Q: What is the target, and where is its site?

A: It is a tetratricopeptide repeat-containing protein from an unclassified Nostoc, possibly just one domain. The site spans several helices, mixing hydrophobic and polar side chains. All structures and outcomes here are computed, and none has experimental support.

Q: The target sequence is: MALLNQSLEIEERIGNVQGKAATLNQLGLIYANKGEVEQAIALYNQSLQITKRIGDVQTKAIRITN

The starting binder is: SEKEELLEERSELDKKRNALATQRAEAAIKELKKFAKLKGEGKDPDAVKELLEEFQKHFEKHIKAHLAILEKIEKVKKKLKSQ

Computed backbone of the complex, before any changes:
Amino acid sequence: MALLNQSLEIEERIGNVQGKAATLNQLGLIYANKGEVEQAIALYNQSLQITKRIGDVQTKAIRITN
Amino acid sequence: SEKEELLEERSELDKKRNALATQRAEAAIKELKKFAKLKGEGKDPDAVKELLEEFQKHFEKHIKAHLAILEKIEKVKKKLKSQ
Repeated sequence: MALLNQSLEIEERIGNVQGKAATLNQLGLIYANKGEVEQAIALYNQSLQITKRIGDVQTKAIRITN
Repeated sequence: SEKEELLEERSELDKKRNALATQRAEAAIKELKKFAKLKGEGKDPDAVKELLEEFQKHFEKHIKAHLAILEKIEKVKKKLKSQ
């Protein structure tokens, strides 16, 4: 929990879309620890939707630079 | 220039941060589906316990790597502000 709280504090200071994906992954852990497996999986899938979009933008930015 | 090097470092850290988040979410989904299957079958509680321990071990490894990247991003941001 201490490392999780430290991560959340830094993500808040950075304040971008990648922080939302990290927060969803951390919520997924919390729900999994509560035994709410379907909700945990839903949160991890939401995180993947965000990371896929970020990855597409990162690839597109590289191609434009080249 | 130092600024161009810092911007490149920030870009690479953002890519690594995104890859770690993707890897964690993909692994967690697979682990949780396996856990749900074994629990639903009412099988050996030792096997369920082992899956929970692996899930926690993977989370601990992930959060340490994630935090290390975040700390590097903060340092790069501070250096860029001094430019």

How do they meet?

A: The binder is an 83-residue minibinder. Its first helix runs past target Q18, Y44 and L48, while its second touches target L3, S7 and L29. Each trial makes substitutions in the incumbent, the best binder so far, and is compared with it.

Q: What does A36S do?

A: The ranking is essentially unchanged, so the starting binder stays. Alanine and serine both merely graze target V37, apparently leaving the added hydroxyl little to do.

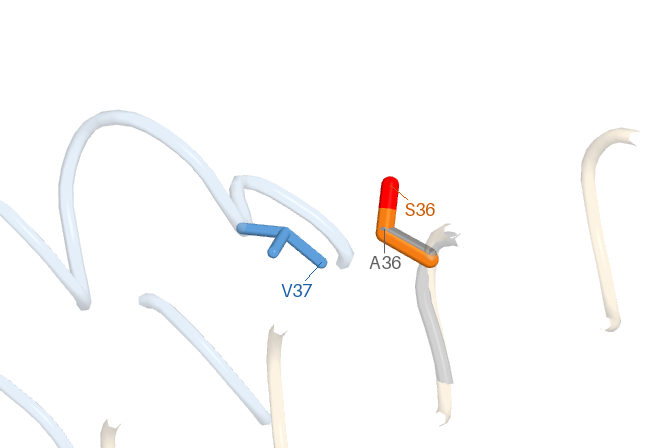
A36S beside target V37, with the old side chain gray, the new one orange and the target blue. Only one of the repeated predictions is pictured each time, with dashes for its possible hydrogen bonds; a bond that most other predictions lack is treated as absent in the text.

Q: And N18T+L52F+I63M?

A: This ranks better and becomes the incumbent. Binder F52 reaches target A32 and N33, where leucine had no steady contact. Binder M63 trades target S7 for L4 and Q26. Binder T18 still packs against target T51 and I54 but loses asparagine's backbone hydrogen bond. Added packing may explain the gain, though no substitution is isolated.

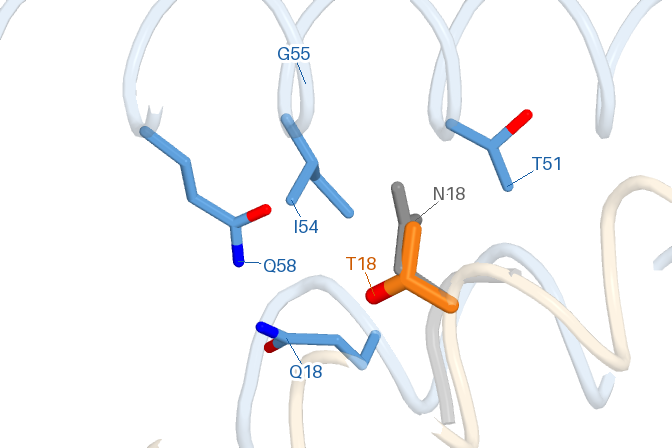
N18T with target Q18, T51, I54, G55 and Q58.

Q: What about K15T+F52T?

A: The pair is expected to hurt badly and is dropped. Binder position 15 only brushes target Q58 either way, whereas threonine at 52 loses the ring's contacts with target A32 and N33. That lost packing is the likelier cause.

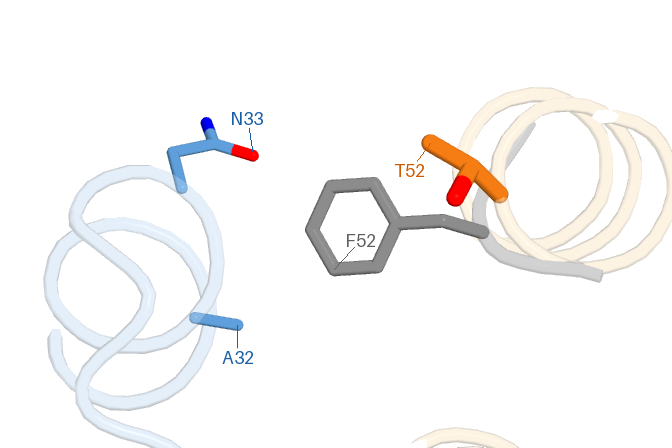
F52T with target A32 and N33.

Q: How does I29V+F52Q+M63Q fare?

A: It ranks worse, and the incumbent stays. Valine loosens the grip on target I41, Y44 and N45, and both glutamines make only glancing contact. The binder shifts, bringing its D14 near the like-charged target E11. Thinner hydrophobic packing plausibly contributes.

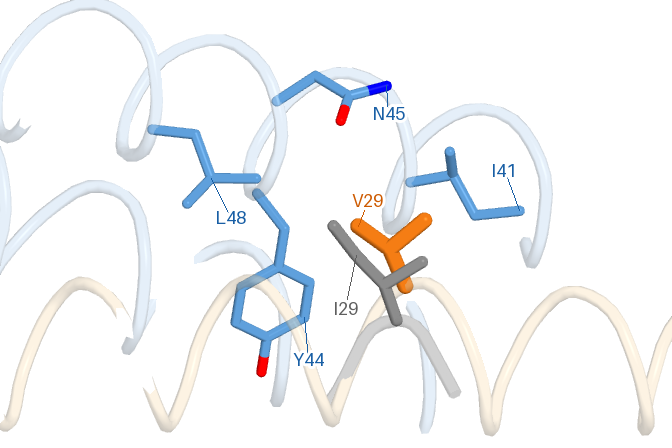
I29V with target I41, Y44, N45 and L48.

Q: What happens with I73V?

A: It makes no real difference and is not kept. Valine still rests against target I14, so isoleucine's extra carbon seems dispensable.

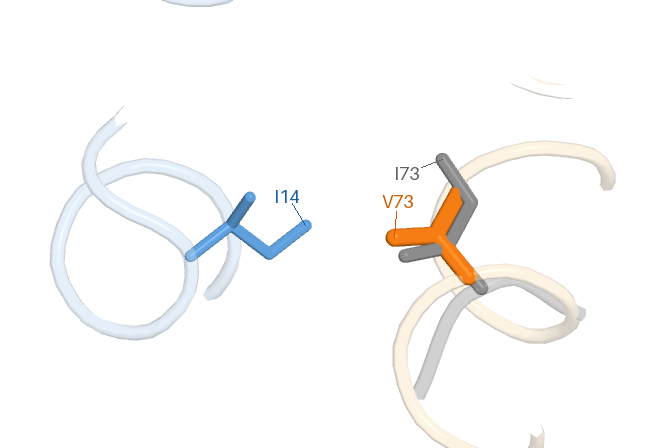
I73V beside target I14.

Q: And R24I+H66M+L67F?

A: The result is about level, leaving the incumbent in place. Binder I24 gains packing against target N25. Position 66 loses its hydrogen bonds to target S7 and E11, and 67 its packing against target L3, Q6 and S7. Either those contacts matter little or gains elsewhere offset them.

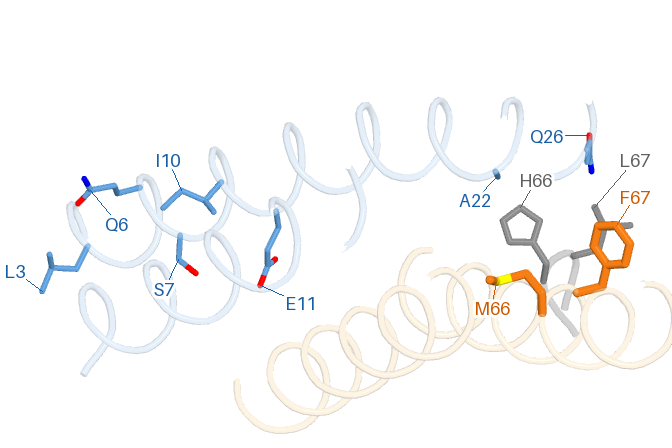
H66M and L67F with target L3, Q6, S7, I10, E11, A22 and Q26.

Q: What does A25S+Q56S do?

A: It ranks far worse and is discarded. Binder S25 adds hydrogen bonds to target N25 and S47 while still touching target Y44 and L48, but binder S56 loses glutamine's bond to target N33. Burying a hydroxyl may cost more than its bonds repay, or the lost bond may matter.

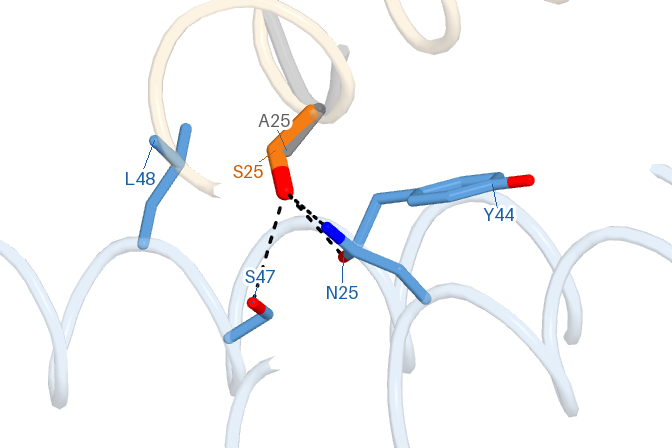
A25S with target N25, Y44, S47 and L48.

Q: How about K15I?

A: The ranking barely moves, so lysine stays. Isoleucine packs against target Q58 and I62, where lysine only skimmed Q58, yet the extra contact brings no predicted benefit.

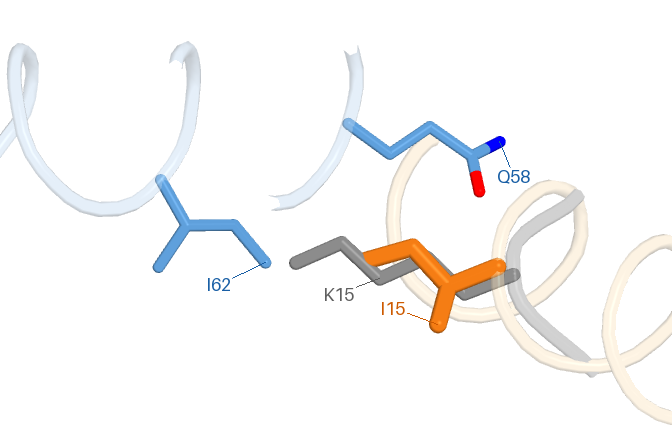
K15I with target Q58 and I62.

Q: And R10L+L67P?

A: Expected to hurt severely, this pair is dropped. Binder L10 settles against target E11, but P67 loses contact with target L3, Q6 and S7, and the binder shifts. Phenylalanine lost those contacts too without a net penalty, so proline's tendency to break helices is the stronger suspect.

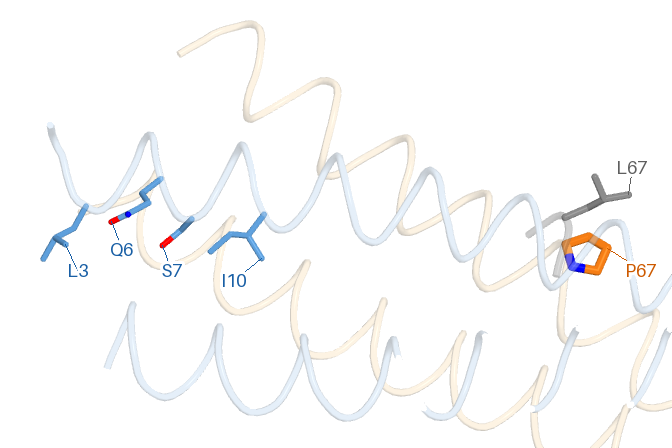
L67P with target L3, Q6, S7 and I10.

Q: What comes of A25Q+L32Y?

A: It ranks much worse, and the incumbent stands. Binder A25 and L32 both lay against target Y44, and with their replacements no reliable placement is predicted. The larger side chains may not fit, but there are no trustworthy contacts to check.

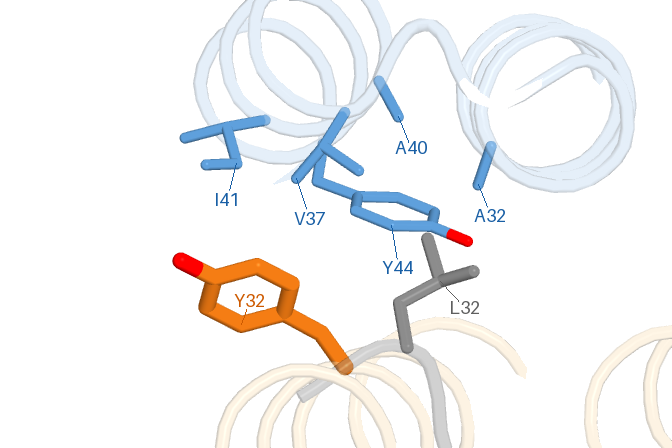
L32Y with target A32, V37, A40, I41 and Y44.

Q: What about F52L+F59Y?

A: These are expected to hurt and are not kept. Leucine at 52 loses hold of target A32 and N33. Tyrosine at 59 keeps target L29 but gives up N25 and Q26. Either loss could be responsible.

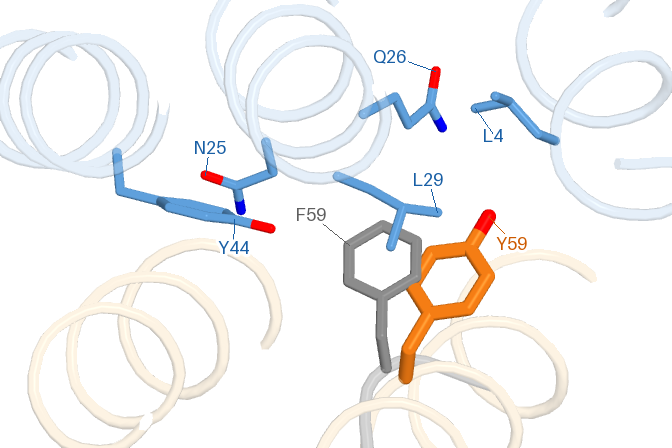
F59Y with target L4, N25, Q26, L29 and Y44.

Q: How does A21L fare?

A: It ranks better and becomes the incumbent. Leucine keeps the backbone hydrogen bond to target N25 and adds packing against target Q18 and A22, probably filling space alanine left empty. Binder T18 gains hydrogen bonds to target Q18 and Q58, while binder H66 loses its bonds to target S7 and E11.

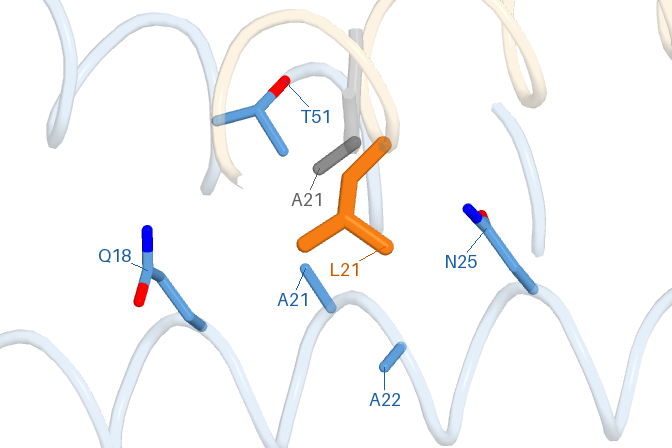
A21L with target Q18, A21, A22, N25 and T51.

Q: And K3M+R17K?

A: The design ranks far worse and is set aside. Binder position 3 loses its contact with target L4. Lysine at 17 still lies against target Q18 but lacks arginine's hydrogen bond to it, so keeping the charge may not suffice.

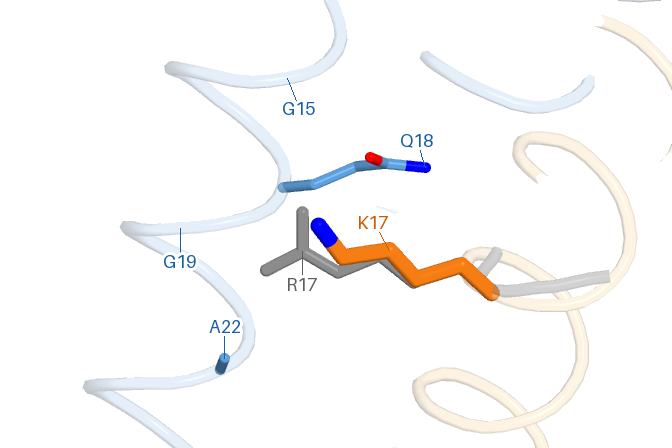
R17K with target G15, Q18, G19 and A22.

Q: What does D14N+F55M do?

A: It roughly ties, so the incumbent stays. Binder N14 adds hydrogen bonds to target E11 and Q58 and packs against target I14. Methionine at 55 loses the ring's contacts with target L29, A32 and Y44. A gain and a loss may be cancelling.

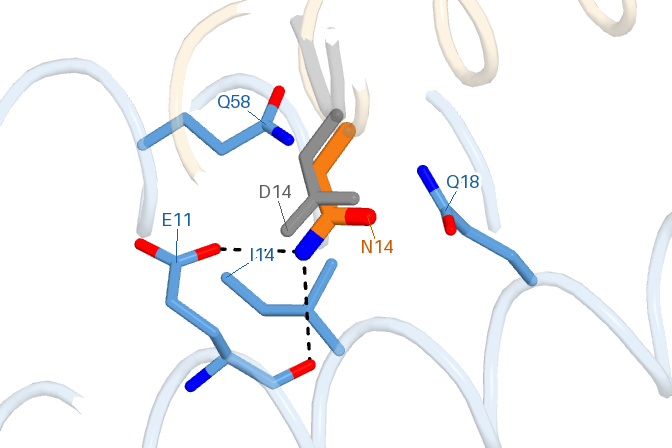
D14N with target E11, I14, Q18 and Q58.

Q: How about R10L+D14N?

A: This pair is expected to help and becomes the incumbent. Binder L10 packs against target E11, which arginine hardly reached. Binder N14 again bonds to that glutamate, plausibly because a neutral amide can donate hydrogen bonds where aspartate would repel. Binder S11 also bonds to it. Neither substitution appears alone, so their shares are unknown.

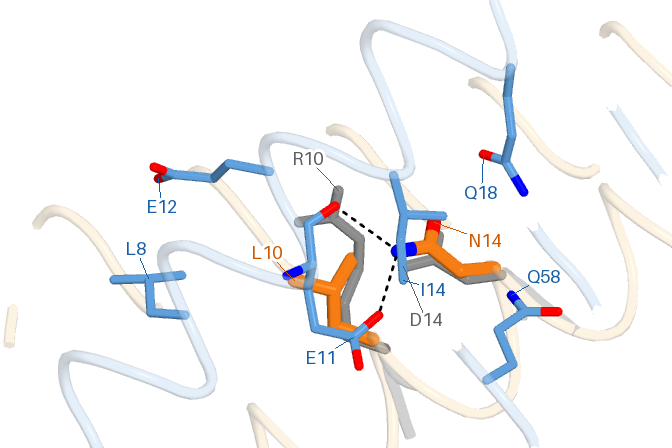
R10L and D14N with target L8, E11, E12, I14, Q18 and Q58.

Q: And R17W?

A: It ranks worse, so arginine stays. Tryptophan spreads across target G15, Q18 and G19 but loses the hydrogen bond to Q18. Lysine lost it too, suggesting that this bond is worth more than broader contact.

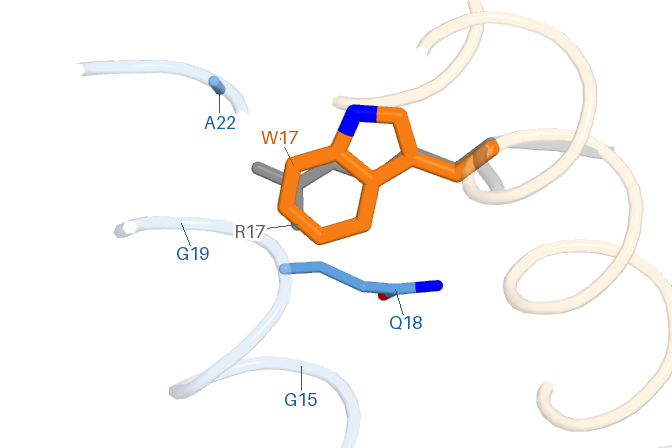
R17W with target G15, Q18, G19 and A22.

Q: What happens with A25I+A28M+K33I?

A: The set is expected to hurt greatly and is dropped. Binder I25 adds contact with target N25 and S47, but M28 slips off target Y44, and position 33 still only grazes target I41. Binder L21 loses its backbone bond to target N25. Extra bulk may be prying the helices apart.

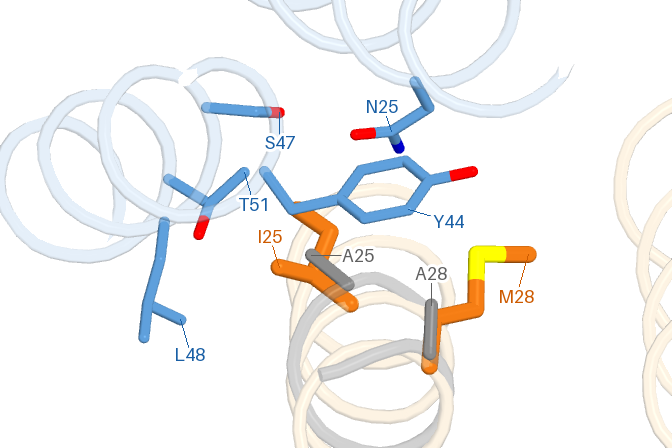
A25I and A28M with target N25, Y44, S47, L48 and T51.

Q: Which design is best overall?

A: The one carrying R10L+D14N+N18T+A21L+L52F+I63M, which ranks far better than the start and has a confidently predicted interface.

Its sequence is: SEKEELLEELSELNKKRTALLTQRAEAAIKELKKFAKLKGEGKDPDAVKELFEEFQKHFEKHMKAHLAILEKIEKVKKKLKSQ

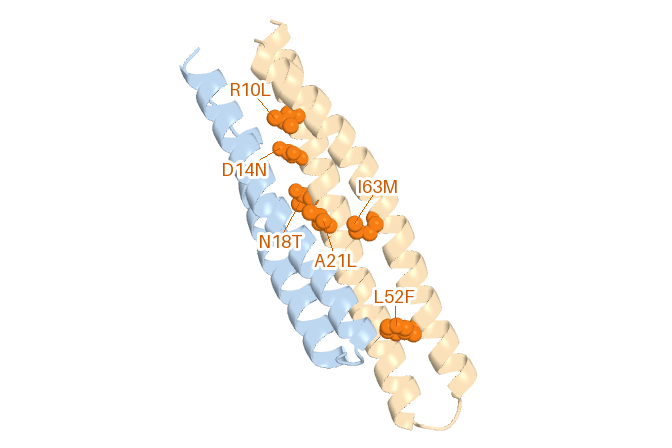
The final complex, with the target pale blue, the binder pale orange and side chains that differ from the start as orange spheres.

Q: What does this target want from a binder?

A: The predictions favor a hydrophobic patch with small residues beside it. Binder I29 and L32 cover target I41 and Y44, while phenylalanines at binder 52, 55 and 59 cover the surface around target L29 and A32. Alanine seems to suit binder 25 and 28, against target Y44, though neither was changed alone. Binder 21 benefits from leucine's greater reach.

Around target E11 and Q18, the predictions favor hydrogen bond donors: asparagine at binder 14, with leucine nearby at 10, and arginine at 17. Binder 15, 36 and 73 tolerate their single substitutions without gain.

They argue against enlarging binder 25, giving up the ring at 52, replacing arginine at 17 or putting proline inside a helix, although most of that evidence comes from combined substitutions.